# Mutating an antibody Fv against a GNAT family N-acetyltransferase

The target was a GNAT family N-acetyltransferase from Eubacteriales.

Target sequence: MKIKKLTKKHTDDALTLCLDVFLQFEAPDYTEEGVEEFRNTLGNADFVKNLRLYGAFENDELAGVLATRDTNHISLFFVKAEYQRRGIGKRLFLHMLKDCDCKEFTVNSSPYAVEIYRHLGFNETDTEQTTNGIRYTPMKYSQ

Starting Fv, with heavy (HC) and light (LC) chains each numbered sequentially: VH: EVQLQESGPSLVKPSQTLSLTCSVTGDPVTRYRSSWIRKFPGNKLEYMGYINSRAKIYYHPSLKSRISITRDTSKNQYYLQLNSVTTEDTATYYCARGYLEYWGQGTSVTVSS VL: DIVLTQSPATLSVTPGDSVSLSCRASQSVRLFLHWYQQKSHESPRLLIKYAALLESGIPSRFSGSGSGTDFTLSINSVETEDFGMYFCQQDLEKPITFGGGTKLEIK

A model of the two together, with the target as the first chain:
């Protein structure tokens, strides 16, 4: 398994993985508004160009993606279903931590992912909120 | 088992209004985007427009002045009205749902004197 | 408006052949390209979404690739039930548009 910072040539593959996992695991709990908002975010060129992307590869296949914006905000964090529960998410997170010179990291966690972020060392900073059909819980990690 | 079924006239005279109904079963009409698509003679497809779960509307710019898409949640139906039709509006009309995962079987409409 | 150009217009093959259908966009649609099959006297059926994601219930002999402006639908070992029309569609920008189609027919 190999983890690396992704270049422009991998961006669409990475975003497709994010859409696939989102549609499978998170979208069932969302309204059409929330699904459309997520889709539109990935379609926004300004959002995408400001992402720092990391990918995990298994047998030369992209298995997981972690993306940050604004240096220290986790915007996307997805692992393919067949590669889940193998520590790939944790390895992606640790790789990002080493690559970023930041004291704190934030995320707006889906209901599905709150326990995953808690196990990584994130703590909730507010209760679950809903904006544009997206349910999320703000969380923070401090080094 | 979400199912979509188109209904309406098969023949409409020029200058009249074409009115079609899409009946939805197996799920509320309001849960996902509700679309109308048509296929012209010669296999050309046109995405006519939609109404989404929040009642936001999209119409193809070429139809904007004469198209209306509405819904009735109590009947679990949504509708197409196309005003001032011409022979160029002759097509098979489909209702479709979501991001086009579900399609009705289509209804053939001829615009002719 | 984003124009989608499909080629070839007609593709004649023998069952068992592997084929590729092309869709080219007049400007980048990124990953927002979807593929549909329409057999005679049937409604369109979604095959591939977001360039490469196989829709539930679609046989694994279908696959999609590409991003930006150049996209490919591949059918590994064509079966007799696969003959018909294939359309690409983009929904990154409005107006939402379809390609002109490729007819897959028996040789």
């Amino acid at each position: 398994m190999k983890i690396k910072k992704l270049t422009k040539k991998h961006t669409d593959d990475a975003l497709t993985l994010c859409l696939d996992v989102f549609l499978q695991f998170e979208a069932p709990d969302y309204t059409e508004e929330g699904v459309e908002e997520f889709r539109n975010t990935l379609g926004n060129a300004d959002f995408v160009k400001n992402l720092r992307l990391y990918g995990a590869f298994e047998n030369d296949e992209l298995a997981g993606v972690l993306a940050t914006r604004d240096t220290n905000h986790i915007s996307l964090f997805f692992v393919k279903a067949e590669y889940q529960r193998r520590g790939i998410g944790k390895r992606l997170f640790l790789h990002m931590l080493k690559d970023c010179d930041c004291k704190e990291f934030t995320v707006n966690s889906s209901p599905y992912a709150v326990e995953i972020y808690r196990h990584l060392g994130f703590n909730e900073t507010d209760t679950e909120q809903t904006t544009n059909g997206i349910r999320y819980t703000p969380m923070k990690y401090s080094q | 088992e979400v199912q979509l079924q188109e209904s309406g006239p098969s023949l409409v005279k020029p200058s009249q209004t074409l009115s079609l109904t899409c009946s939805v079963t197996g799920d509320p009409v309001t849960r996902y985007r509700s679309s109308w698509i048509r296929k012209f003679p010669g296999n050309k497809l046109e995405y006519m427009g939609y109404i989404n779960s929040r009642a936001k509307i999209y119409y193809h710019p070429s139809l904007k002045s004469r198209i209306s898409i509405t819904r009735d949640t109590s009947k679990n139906q949504y509708y197409l009205q196309l005003n001032s039709v011409t022979t160029e509006d002759t097509a098979t009309y489909y209702c479709a749902r979501g991001y086009l995962e579900y399609w009705g079987q289509g209804t053939s409409v001829t615009v002719s004197s | 408006d984003i124009v989608l150009t499909q080629s070839p217009a007609t593709l004649s093959v023998t069952p068992g052949d592997s084929v590729s259908l092309s869709c080219r966009a007049s400007q980048s649609v990124r990953l927002f390209l979807h593929w549909y099959q329409q057999k005679s006297h049937e409604s369109p059926r979604l095959l591939i979404k977001y360039a490469a994601l196989l829709e539930s219930g679609i046989p694994s002999r279908f696959s999609g690739s590409g991003s930006g402006t150049d996209f490919t639908l591949s059918i590994n070992s064509v079966e007799t039930e696969d003959f018909g029309m294939y359309f690409c569609q983009q929904d990154l920008e409005k107006p939402i548009t379809f390609g002109g189609g490729t007819k897959l027919e028996i040789k």

All structures and mutation effects described here were predicted by computer, not measured.

1. LC Y50W, in CDR-L2, made predicted binding far weaker. Tyr50 had rested against target Leu19 and Arg39, whereas the tryptophan variant could not be placed reliably on the target. The larger ring may not have fitted between these side chains.

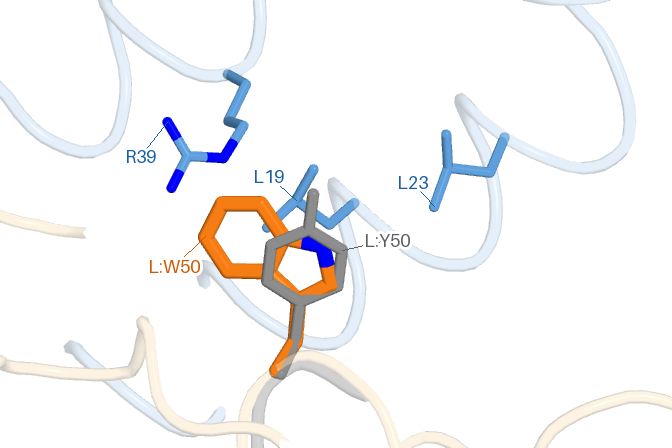
LC Y50W laid onto the earlier design's pose near target Leu19, Leu23 and Arg39, with the old side chain gray, the new one orange and target residues blue. Only one of the repeated predictions is pictured each time, with dashes for its possible hydrogen bonds; the text follows the consensus of the predictions, so the two can differ.

2. HC N52S, in CDR-H2, left computed binding about the same. Asn52 had hydrogen-bonded to target Glu36, while the shorter serine only grazed target Glu32. That bond appeared dispensable, and the starting design remained the current lead.

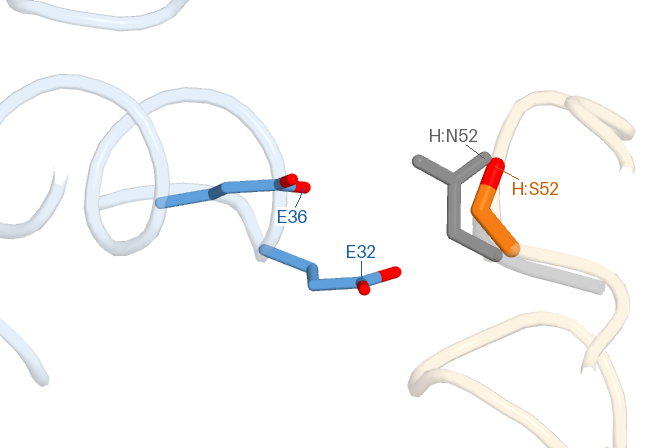
HC N52S beside target Glu32 and Glu36.

3. With LC A52K, in CDR-L2, computed binding went up sharply. Ala52 had made no consistent contact, but lysine formed a salt bridge with target Asp13 and lay against target Thr16. The longer, polar side chain reached an acidic stretch of helix, although the shares owed to charge and to contact with Thr16 were unclear. This variant became the current lead.

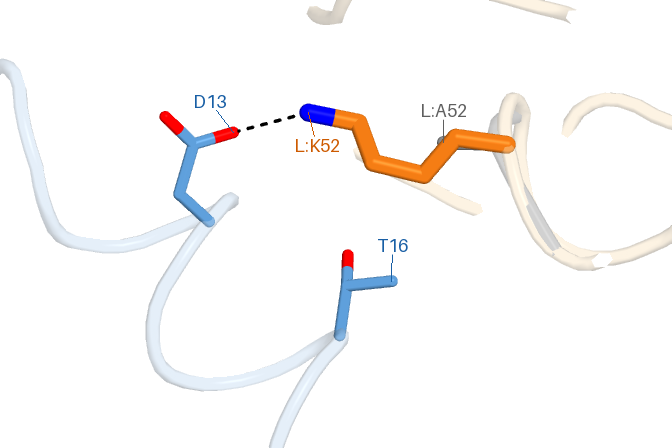
LC A52K beside target Asp13 and Thr16.

4. Predicted binding was weaker with HC Y99M, in CDR-H3. Tyr99 had packed against target Arg39, and methionine met target Glu36 instead. An aromatic face can pair favorably with arginine's flat, charged end, which probably made tyrosine the better partner.

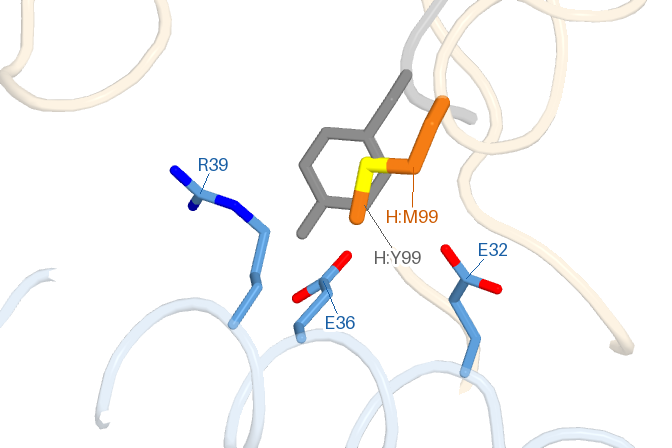
HC Y99M beside target Glu32, Glu36 and Arg39.

5. LC Y50F sent computed binding down. Phenylalanine kept the contacts with target Leu19 and Arg39 and added Leu23, but LC Phe32 lost its packing against Arg39 and LC Asp91 lost its backbone hydrogen bond to it. Removing the hydroxyl seemed to unsettle the arrangement around the arginine, so Tyr50 stayed.

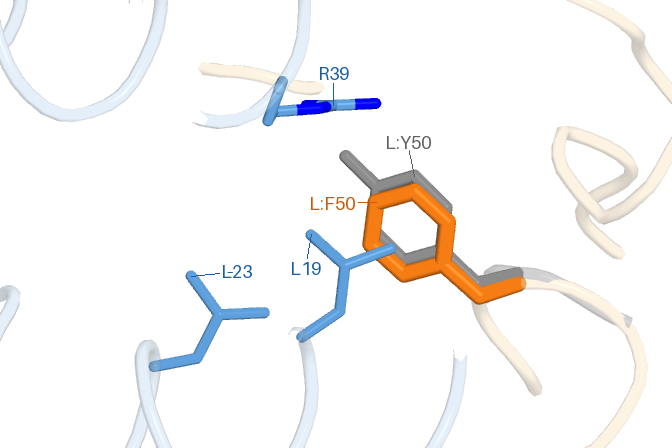
LC Y50F beside target Leu19, Leu23 and Arg39.

6. After HC R33Q, in CDR-H1, predicted binding was essentially unchanged. The salt bridge from Arg33 to target Glu36 gave way to a glancing contact. As in variant 2, a polar link to Glu36 appeared to contribute little, perhaps because water competed for these groups. The current lead kept Arg33.

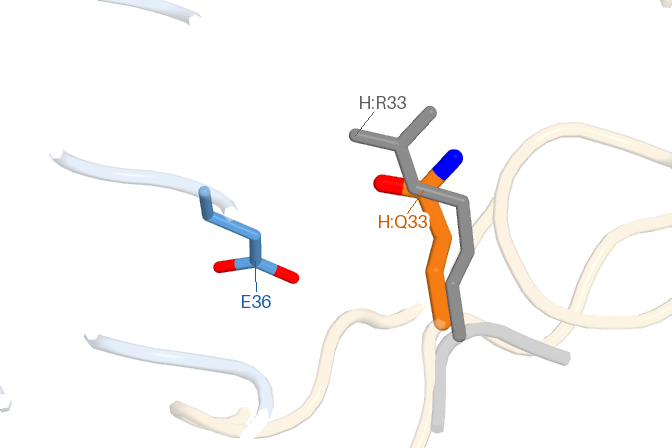
HC R33Q beside target Glu36.

7. Computed binding went down with LC D91N, in CDR-L3. Asp91 had held target Arg39 through a salt bridge and a backbone hydrogen bond. Asparagine preserved the backbone bond but replaced the salt bridge with a neutral hydrogen bond. Because the two residues are nearly the same shape, the negative charge was probably what mattered.

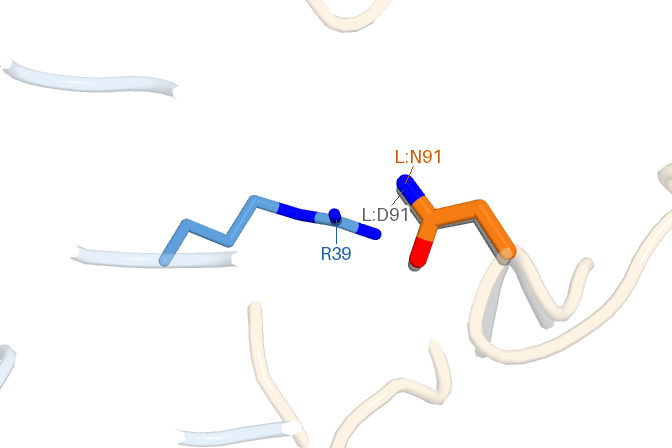
LC D91N beside target Arg39.

8. LC L92Q, also in CDR-L3, gave weaker predicted binding. Leu92 had only brushed target Arg39 and Gly43 in the current lead. Glutamine kept a faint contact with Gly43, while LC Phe32 stopped packing against target Leu42. Leucine may have helped to position that neighboring ring.

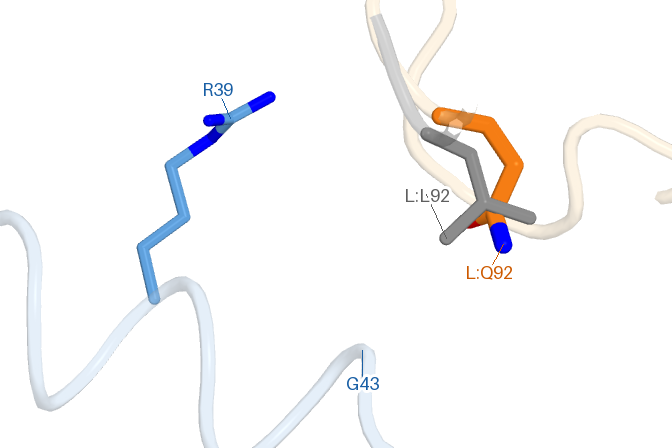
LC L92Q beside target Arg39 and Gly43.

9. Predicted binding was stronger with LC L31F, in CDR-L1. Leu31 had packed against target Leu15 and Thr16, and phenylalanine covered both while extending to target Asp12. The broad ring probably fitted this helix face more fully. The variant, which also carried LC Lys52, became the current lead.

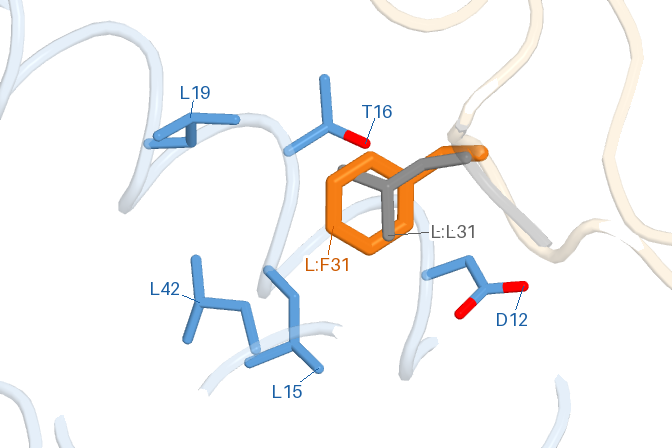
LC L31F beside target Asp12, Leu15, Thr16, Leu19 and Leu42.

10. LC K52T made little difference to computed binding. Threonine gave up the salt bridge to target Asp13 and touched target Thr16 only lightly. The bridge was therefore not essential with LC Phe31 present, and the contacts did not fully explain the gain in variant 3. The current lead retained lysine.

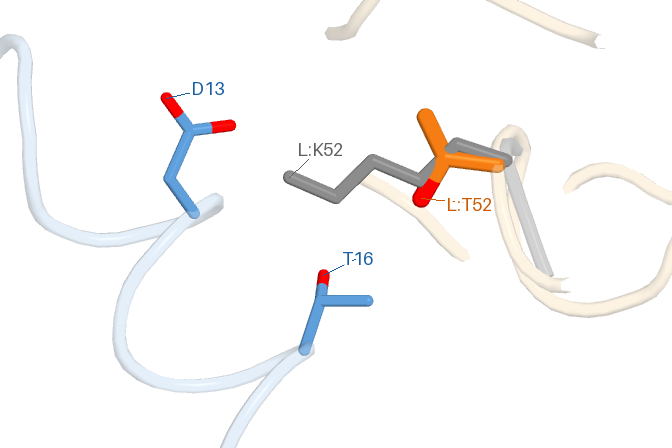
LC K52T beside target Asp13 and Thr16.

11. Computed binding held roughly level with LC F32Y, in CDR-L1. Like Phe32, tyrosine packed against target Arg39, Leu42 and Gly43, and it added hydrogen bonds to the backbone of Arg39 and Gly43. These may only have repaid the cost of stripping water from the hydroxyl. Phe32 was kept.

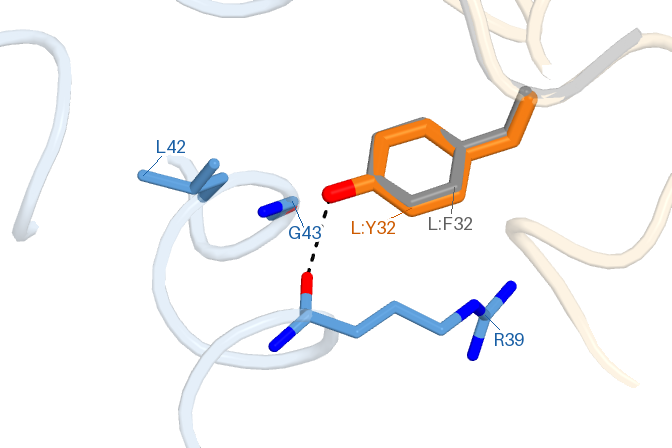
LC F32Y beside target Arg39, Leu42 and Gly43.

12. LC F31I weakened predicted binding. Isoleucine still met target Asp12 and Leu15 but missed Thr16. Nearby, LC Arg30 lost its salt bridge to Asp12, and LC framework residue Ser67 gained a hydrogen bond to that aspartate. Together with variant 9, this suggested that a flat ring suited the site better than a branched aliphatic side chain.

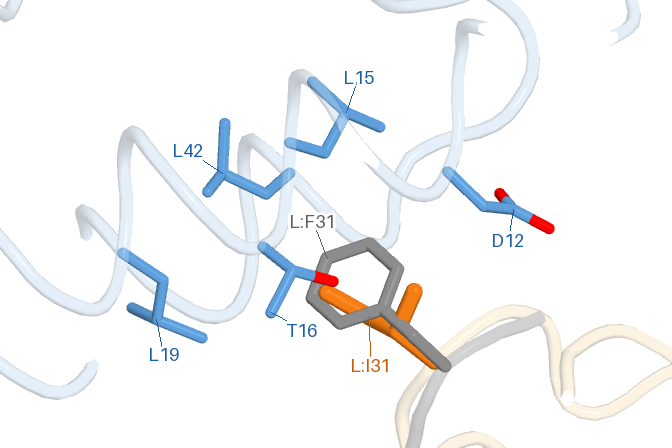
LC F31I beside target Asp12, Leu15, Thr16, Leu19 and Leu42.

13. With LC F32E, computed binding went down steeply. Phe32 had covered target Arg39, Leu42 and Gly43, but the glutamate variant yielded no dependable binding position. Although an acid might seem to complement Arg39, it probably could not replace a ring against the nonpolar surface of Leu42 and Gly43.

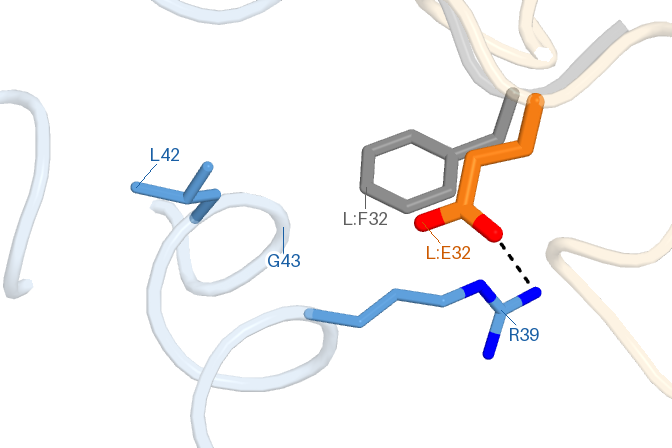
LC F32E with target Arg39, Leu42 and Gly43.

14. Predicted binding was much weaker for LC F32P. How this variant would sit on the target was also uncertain. Proline removed the aromatic surface that had faced target Arg39, Leu42 and Gly43, and its constrained backbone may have distorted CDR-L1.

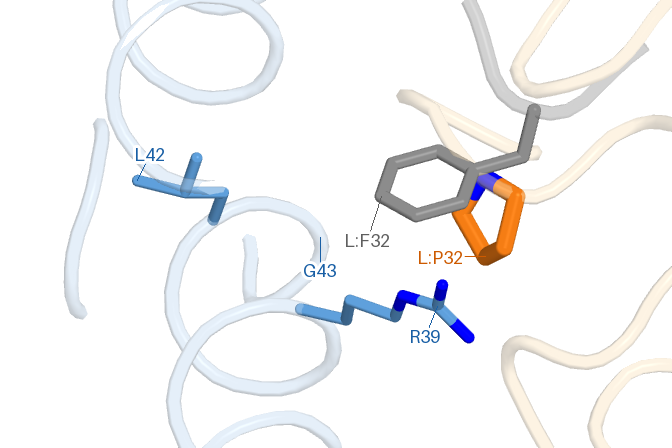
LC F32P with target Arg39, Leu42 and Gly43.

15. LC L92W drove computed binding far down. Leu92 packed against target Gly43 in the current lead, and tryptophan did the same, so the contacts did not explain the loss. With variant 8, the result suggested a preference for a nonpolar side chain of moderate size.

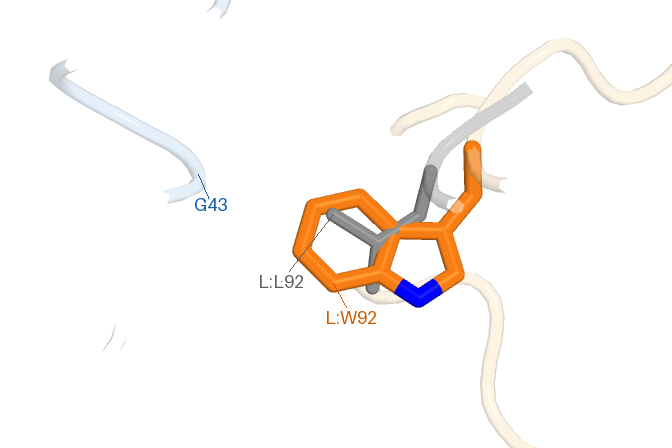
LC L92W beside target Gly43.

16. LC F32H left predicted binding far weaker. Histidine only skimmed target Arg39, Leu42 and Gly43, where phenylalanine had packed, and LC Asp91 lost both its salt bridge and its backbone hydrogen bond to Arg39. The smaller, more polar ring apparently could not support this cluster as phenylalanine and tyrosine had.

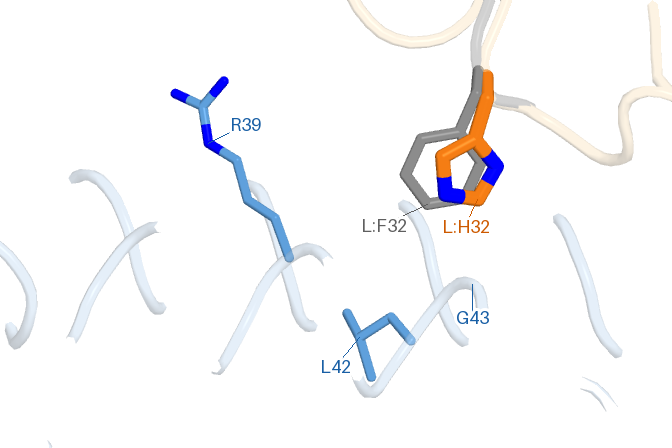
LC F32H beside target Arg39, Leu42 and Gly43.

The best design overall was variant 9, carrying LC A52K and LC L31F. Its predicted binding was far stronger than that of the starting Fv, and its interface was modelled with confidence.

Final sequence: VH: EVQLQESGPSLVKPSQTLSLTCSVTGDPVTRYRSSWIRKFPGNKLEYMGYINSRAKIYYHPSLKSRISITRDTSKNQYYLQLNSVTTEDTATYYCARGYLEYWGQGTSVTVSS VL: DIVLTQSPATLSVTPGDSVSLSCRASQSVRFFLHWYQQKSHESPRLLIKYAKLLESGIPSRFSGSGSGTDFTLSINSVETEDFGMYFCQQDLEKPITFGGGTKLEIK

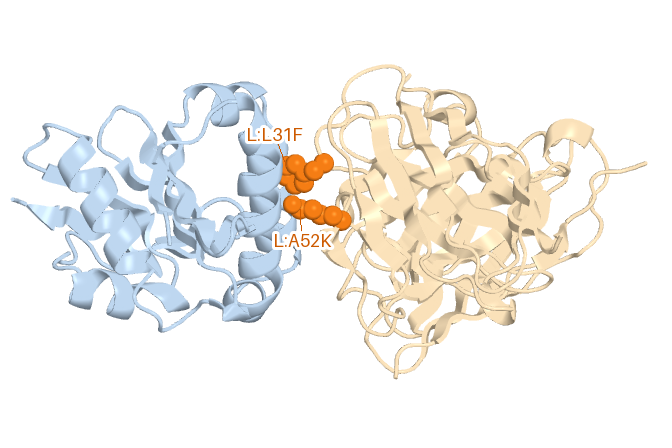
The final complex, with the target pale blue, the binder pale orange and the side chains that differ from the start shown as orange spheres.

The predictions favored a binder that surrounded target Arg39 with aromatic rings and a negative charge: tyrosine at LC 50 and HC 99, phenylalanine or tyrosine at LC 32, and aspartate at LC 91. The ring at LC 32 also covered target Leu42 and Gly43, and leucine was preferred at LC 92, beside Gly43. Along the helix bearing target Asp12, Asp13, Leu15 and Thr16, they favored phenylalanine at LC 31 and lysine over alanine at LC 52, where threonine did about as well in the final design. The links from HC 33 and HC 52 to target Glu36 could each be given up separately at little predicted cost.

The costliest changes in the predictions were tryptophan at LC 50 or LC 92 and glutamate, proline or histidine at LC 32. The predictions also argued against removing the hydroxyl of LC Tyr50, the charge of LC Asp91 or the rings of HC Tyr99 and LC Phe31, and against glutamine at LC 92.